Client: The target is an antibiotic biosynthesis monooxygenase family protein from Streptosporangiaceae. The site mixes greasy leucines and alanines with histidines, charged side chains and exposed backbone. How does a binder cover the nonpolar parts without leaving the polar groups stranded?

The target sequence is: MSAGEPGVRVLVYHRAPEGEEFEEAYRRAADLLAGTEGLLRHELLHSPGHHELYLLVMDWADRDAFTGWEQALRHAHHPSPLRRYQDRSRPGGHYEIHLLVSPDGNTT

The starting minibinder, 63 residues long, is: SDEKEIKKAVAILKKYGFPPQYAKNMAAMEARKQGGSIKTFVKALKELVKEIVRLKKEAKAEQ

Here is the predicted structure of the unmutated complex.
């Protein structure tokens, strides 16, 4: 009925020294994401203490929805407008997939 | 008709595993640069589909 808890939460780390340019890139990315099947919501977080750090948070219905979407874009060479700002300095890459952990254990 | 061409494009995108709504949003952004008519949208979408199909076939050949 209502939007339930997301199946997975994806964190995508960005580093962007120019705020106006990055903000425009995010607006374009959001326009492209509109109505994407399996994408429940997205938001952009900005670090007030580190002006170059941005975090894109996406909630997906399940892992396959996200991985299928990511692979399709990568194989078709049509990256998100935010791709060039992704922070590749991280071990393991610029994004992480998280599963929600319930205090009830695995009941949800 | 333009509607028939859009439906065909969506079917092809689904067959090749590309998110149809993402492709339509890309085509809409391109069409807006050219006046935003349904004709420019259909043209942009068809060109995008052709590119996606070519690239997906190239990716499969890598396997």
């Amino acid at each position: 009925m209502s939007a339930g808890e997301p199946g997975v939460r994806v964190l995508v780390y960005h580093r962007a020294p120019e705020g106006e340019e990055f903000e425009e890139a995010y607006r374009r990315a959001a326009d492209l994401l509109a109505g994407t099947e399996g994408l429940l919501r997205h938001e952009l977080l900005h670090s007030p203490g580190h002006h170059e750090l941005y975090l894109l948070v996406m909630d997906w219905a399940d892992r396959d929805a996200f991985t299928g979407w990511e692979q399709a874009l990568r194989h078709a060479h049509h990256p998100s407008p935010l791709r060039r700002y992704q922070d590749r300095s991280r071990p393991g890459g610029h994004y992480e997939i998280h599963l929600l952990v319930s205090p009830d254990g695995n009941t949800t | 008709s333009d509607e028939k061409e859009i439906k065909k494009a969506v079917a092809i995108l689904k067959k090749y595993g590309f998110p149809p709504q993402y492709a339509k949003n890309m085509a809409a952004m391109e069409a807006r640069k050219q006046g935003g008519s349904i004709k420019t949208f259909v043209k942009a979408l068809k060109e995008l589909v052709k590119e996606i199909v070519r690239l997906k076939k190239e990716a499969k050949a890598e396997q």

Consultant: At the start, its second helix lies across the target's Leu32, the preceding loop covers the target's Ala72 and Leu73, and its third helix runs by the target's His75 to His78. Every structure and outcome here is computed, and none is measured.

Client: In the first round, would the binder swaps Phe18 to Asn and Met29 to Leu likely compromise its hold on the target?

Consultant: Yes, the predicted hold weakens. Phe18 in the loop covers the target's Ala72, Leu73 and Ala76, while Met29 in the second helix meets the target's Arg28 and Leu32. The variant has no reliable placement. A small amide may suit that nonpolar patch less than a ring does, but either swap could be responsible.

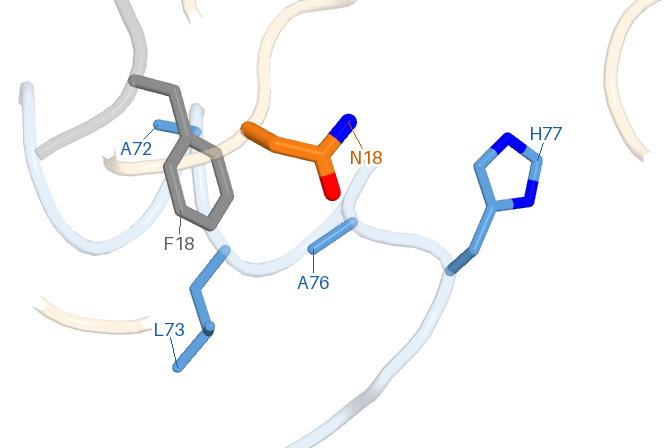
Binder Phe18 to Asn, with the old side chain gray, the new one orange, and target Ala72, Leu73, Ala76 and His77 blue. Here and below, any dashes link polar atoms that lie close in one sampled model; the text counts only contacts that most of the models share.

Client: Are Met26 to Ala and Leu55 to Ala likely to make the binder stickier?

Consultant: Yes, it is predicted to be stickier, and this becomes the best design so far. Ala26 only grazes the target's Leu32 and His78, where methionine rested. In the third helix, Ala55 keeps the target's Ala76 and adds its His77. Binder Lys56 reaches target His75, while binder Tyr22 leaves target Trp69. Less bulk may let the helices settle differently.

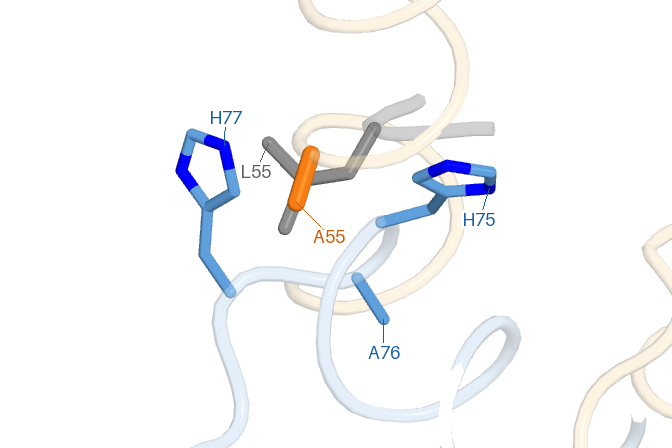
Binder Leu55 to Ala, beside target His75, Ala76 and His77.

Client: If we swap Tyr22 to Lys and Ala55 to Glu in that design, does it hold on any differently?

Consultant: Yes, it is expected to lose much of its hold. Tyr22, in the second helix, lies against the target's Leu32 and Leu73, and Ala55 against the target's Ala76 and His77. No dependable pose emerges for the variant. Burying charges in these places is plausibly costly.

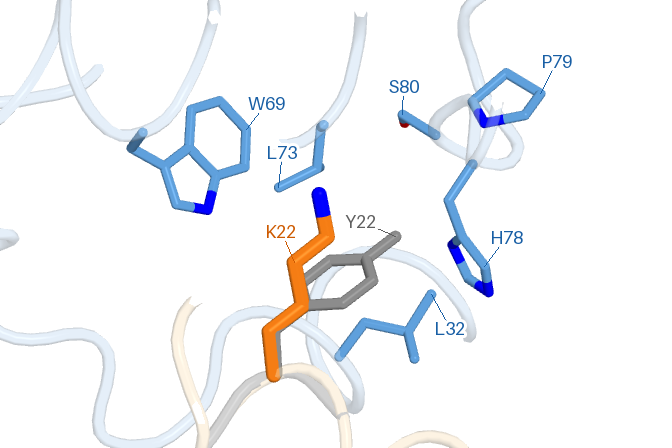
Binder Tyr22 to Lys, overlaid on the earlier pose, with target Leu32, Trp69, Leu73 and His78.

Client: Would Met29 to Asn with Ala55 to Ser likely compromise the hold?

Consultant: Yes, severely, by the prediction. Asn29 merely brushes the target's Arg28, Asp31 and Leu32, giving up methionine's packing. Ser55 hydrogen bonds to the backbone of target Ala76 but no longer rests on target His77. The new bond apparently cannot make up for what is lost.

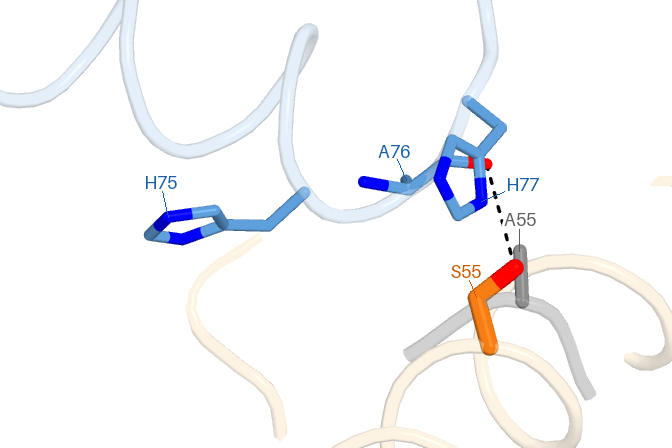
Binder Ala55 to Ser, near target His75, Ala76 and His77.

Client: Are Ala55 to Asn and Lys56 to Met likely to make it stickier?

Consultant: Yes, it is modelled as stickier, and both swaps carry forward. Asn55 bonds to the backbone of target Ala76, as serine did, while also staying against target His77. Met56 covers the target's His75 and Ala76 like lysine, but without a charge, which may suit a partly buried spot. Binder Pro19 loses target Trp69 and Ala72. Neither swap can take sole credit.

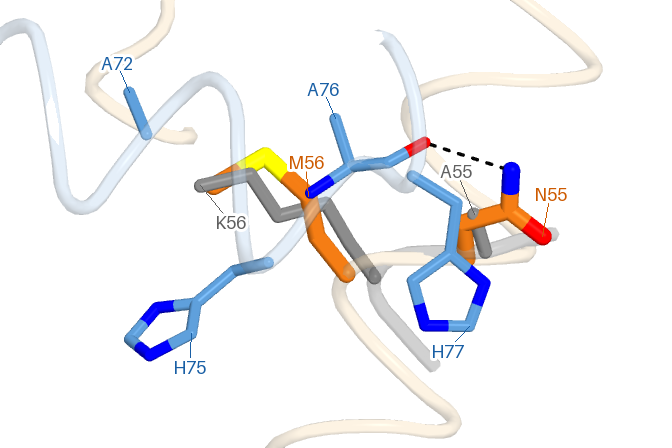
Binder Ala55 to Asn and Lys56 to Met, with target Ala72, His75, Ala76 and His77.

Client: With Tyr22 to Trp and Asn25 to Phe, does the binder hold on any differently?

Consultant: Yes, its computed hold falls sharply. Asn25, in the second helix, hydrogen bonds to the target backbone at Asp31, Leu32 and Ala34, which a phenylalanine side chain cannot do. Tryptophan may also crowd tyrosine's place by the target's Leu32 and Leu73, though the variant's position is too uncertain to tell.

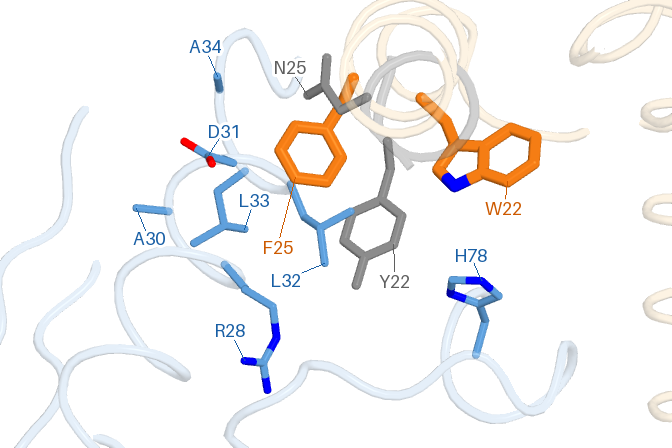
Binder Tyr22 to Trp and Asn25 to Phe, overlaid on the earlier pose, with target Asp31, Leu32, Ala34 and His78.

Client: Would Met29 to Leu and Leu48 to Ser likely loosen the grip?

Consultant: Yes, the predicted grip is far looser, with no trustworthy pose. Met29 lies along the target's Arg28 and Leu32, and Leu48, in the third helix, touches the target's His78. Both replacements are shorter and serine is polar, so packing could suffer on either helix.

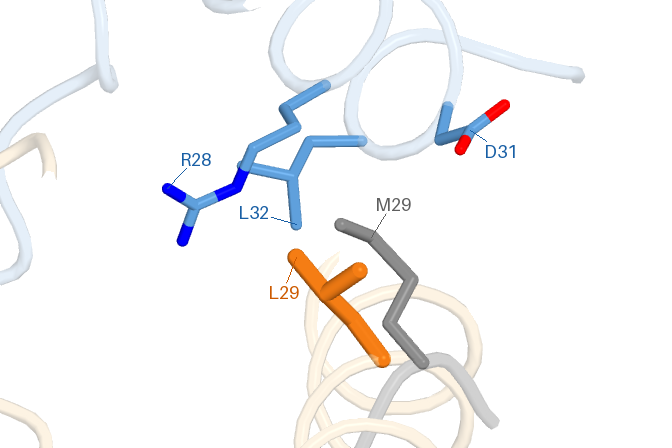
Binder Met29 to Leu, beside target Arg28, Asp31 and Leu32.

Client: Is Tyr22 to Val with Met29 to Glu likely to make it stickier?

Consultant: No, it is expected to be far less sticky. Glu29 forms a salt bridge with target Arg28 and a hydrogen bond to target His78, and binder Pro19, Ala26 and Asn55 gain contacts too. But Val22 reaches only target Ala72, neither swapped residue covers target Leu32 any longer, and the binder's loop comes off target Leu73. The gains seem a poor trade for covering those leucines.

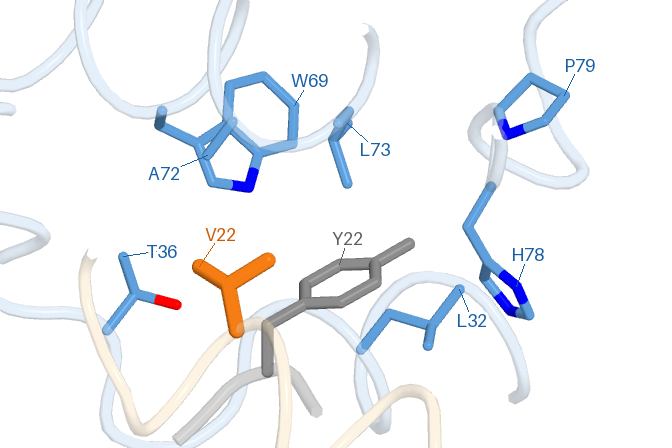
Binder Tyr22 to Val, among target Leu32, Trp69, Ala72, Leu73 and His78.

Client: If we swap Gln21 to Met and Asn25 to His, does the hold change?

Consultant: Yes, much of the modelled hold goes. Met21 sits on the target's Gly35 as glutamine did. His25 keeps the backbone bond to target Ala34, but only presses on the target's Asp31 and Leu32, where asparagine made bonds. Binder Met56 also leaves target His75. The ring may match this stretch of backbone less well than the amide.

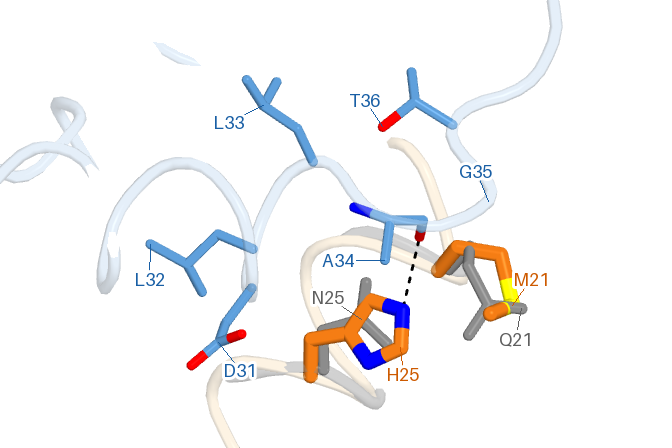
Binder Asn25 to His and Gln21 to Met, with target Asp31, Leu32, Ala34 and Gly35.

Client: Would Gly17 to Pro and Glu58 to Ala likely compromise the hold?

Consultant: Unlikely; the hold is predicted to tighten, making this the best design so far. Loop position 17 hardly meets target Ala72 before or after, and position 58, in the third helix, has no lasting target contact, so their own contacts don't explain it. Binder Tyr22 does gain a hydrogen bond to target His78. Proline might stiffen the loop, and alanine might steady the helix.

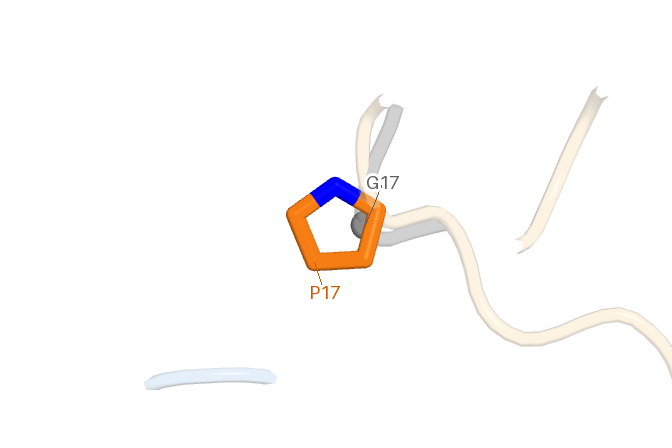
Binder Gly17 to Pro, with no target residue near enough to draw.

Client: Are Ala28 to Lys and Met29 to Ile likely to make that binder stickier?

Consultant: No, predicted binding is about unchanged, and neither swap is kept. Binder position 28, in the second helix, has no steady partner either way. Ile29 keeps the target's Leu32 but loses its Arg28, and a salt bridge from binder Arg32 to target Asp31 disappears. That suggests covering the leucine matters more than reaching its charged neighbours.

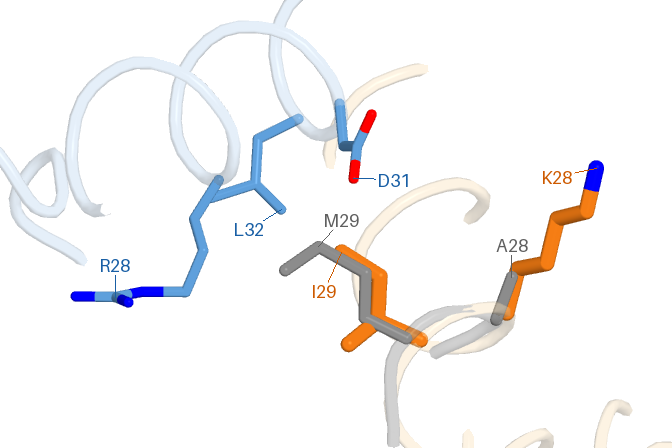
Binder Met29 to Ile and Ala28 to Lys, near target Arg28, Asp31 and Leu32.

Client: With Asn25 to Trp and Met29 to Glu, does it hold on any differently?

Consultant: Yes, it is computed to hold far more weakly, and it cannot be placed reliably. Tryptophan probably cannot reproduce Asn25's bonds to the target backbone, and glutamate would put a charge where methionine covers the target's Leu32.

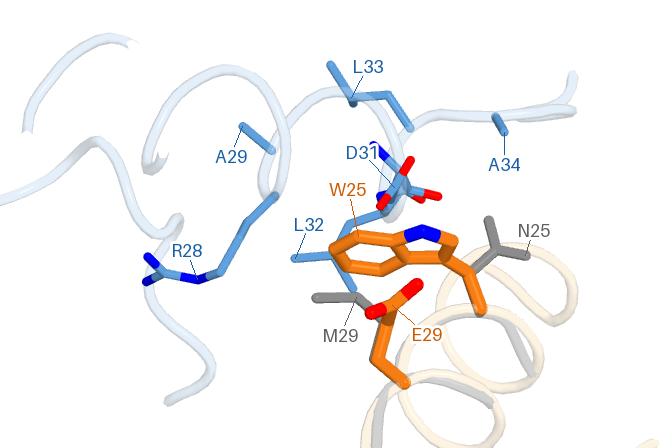
Binder Asn25 to Trp and Met29 to Glu, overlaid on the earlier pose, with target Arg28, Asp31, Leu32 and Ala34.

Client: Would Gln21 to Tyr and Met56 to Phe likely weaken the hold?

Consultant: Yes, the expected loss is large. Tyr21 stays on target Gly35, and Phe56 adds target Ala72 to methionine's contacts with target His75 and Ala76. However, binder Ala59 leaves that histidine, and binder Arg32 loses its salt bridge. The rings may nudge the binder out of position, though the contacts hardly explain so large a drop.

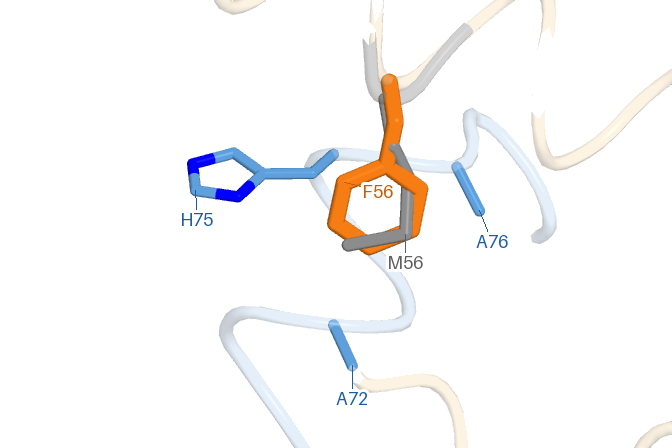
Binder Met56 to Phe, beside target Ala72, His75 and Ala76.

Client: Is Met29 to Phe with Ile52 to Trp likely to make it stickier?

Consultant: No, the prediction is far less sticky. In the third helix, Trp52 keeps isoleucine's contact with target Ala76 and adds target His78. Phe29 retains the target's Arg28 but leaves its Leu32, and binder Pro19 comes off target Leu73. The extra bulk may prevent a close fit over the leucines.

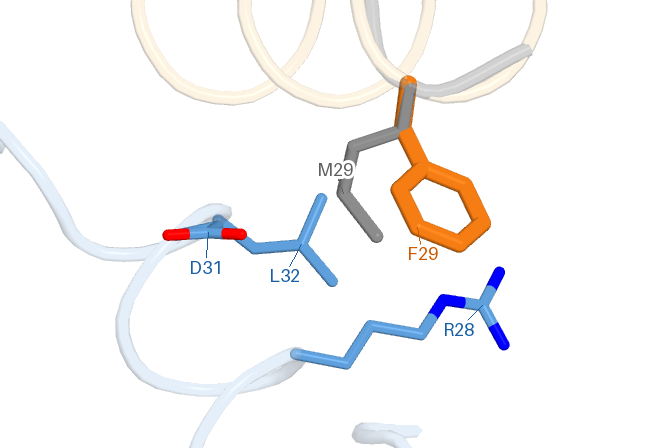
Binder Met29 to Phe, with target Arg28, Asp31 and Leu32.

Client: If we swap Pro19 to Leu and Ala26 to Asn, is the hold any different?

Consultant: Yes, the modelled hold is much poorer. Leu19 meets the target's Ala72 and Ala76 instead of its Leu73, and Asn26 presses on target Leu32, which alanine only skimmed. Binder Phe18 loses its whole nonpolar patch. A rearranged loop is a plausible cause, although either swap could contribute.

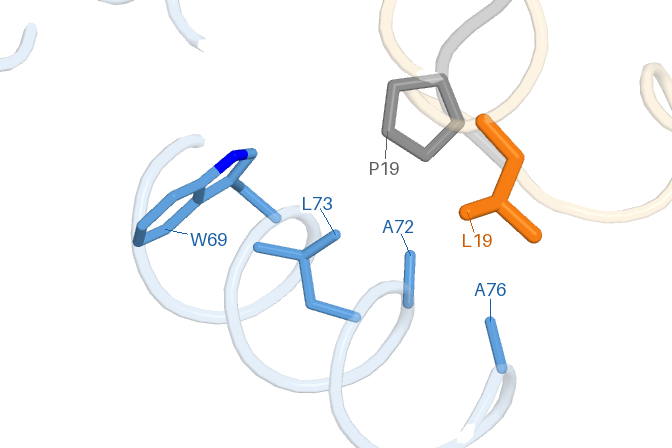
Binder Pro19 to Leu, near target Trp69, Ala72, Leu73 and Ala76.

Client: Would Arg32 to Lys and Met56 to Tyr likely compromise the hold in this round?

Consultant: Yes, it is predicted to weaken. Lys32, in the second helix, keeps the charge but not arginine's salt bridge to target Asp31. Tyr56 stays on the target's His75 and Ala76 and bonds to its Ala72 backbone. Yet binder Tyr22 loses its bond to target His78, and binder Ala59 leaves target His75, again hinting that a ring at 56 disturbs its neighbours.

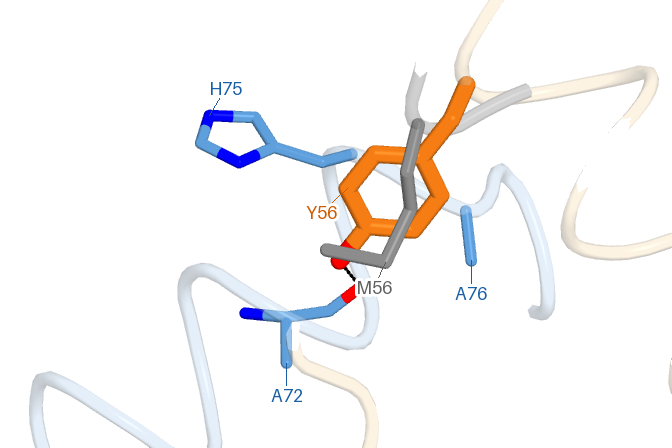
Binder Met56 to Tyr, with target Ala72, His75 and Ala76.

Client: Are Pro17 to Gly and Met56 to Ala likely to make it stickier?

Consultant: No, it is expected to be far less sticky. Ala56 loses target Ala76 and scarcely reaches target His75, which binder Ala59 also leaves. Gly17, like proline, only grazes target Ala72, though binder Pro19 regains that residue. Lost packing and a floppier loop could both contribute.

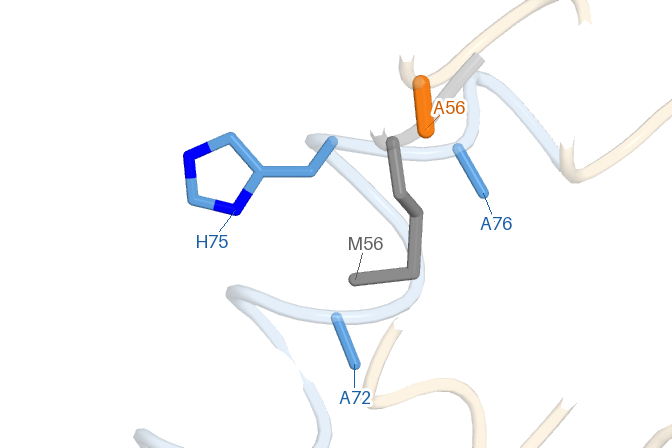
Binder Met56 to Ala, beside target Ala72, His75 and Ala76.

Client: Which design is best overall?

Consultant: The one carrying Gly17 to Pro, Met26 to Ala, Leu55 to Asn, Lys56 to Met and Glu58 to Ala. It is predicted to bind far better than the start, with a confidently modelled interface.

Its sequence is: SDEKEIKKAVAILKKYPFPPQYAKNAAAMEARKQGGSIKTFVKALKELVKEIVRNMKAAKAEQ

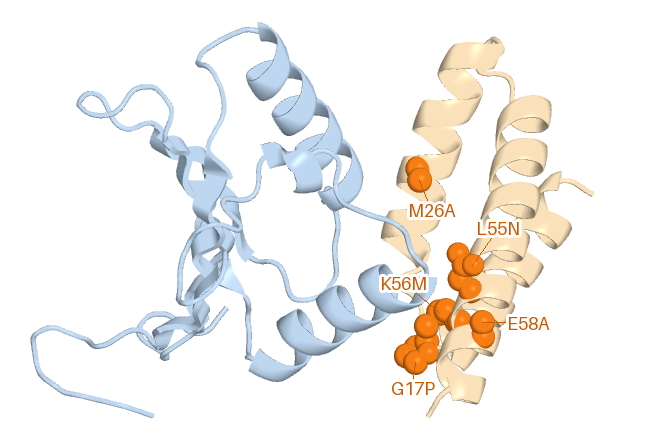
The whole final complex, with the target pale blue, the binder pale orange, and side chains that differ from the start as orange spheres.

Client: So what does this target want from a binder?

Consultant: The swaps come in pairs, so preferences at single positions are inferences. The predictions favor close nonpolar cover of the target's Leu32, Leu73 and Ala76. On the binder, that means an aromatic Phe18 with Pro19 beside it, the ring of Tyr22, methionine or perhaps isoleucine at 29, an aliphatic Ile52 and a flexible, uncharged Met56. Small alanines suit binder positions 26 and 59, and proline at 17 with alanine at 58 may help indirectly.

Around that cover, they favor compact amides facing target backbone: binder Asn25 at the target's Asp31, Leu32 and Ala34, and binder Asn55 at the target's Ala76. Binder Tyr22 also bonds to target His78, binder Gln21 rests on target Gly35, and binder Arg32 pairs with target Asp31, though that bridge appears dispensable.

They disfavor designs with charges at binder positions 22, 29 or 55, new rings at 21, 25, 29, 52 or 56, or shortened side chains at 18, 22, 48 or 56. Above all, they argue against gaining a polar contact at the price of uncovering the target's leucines.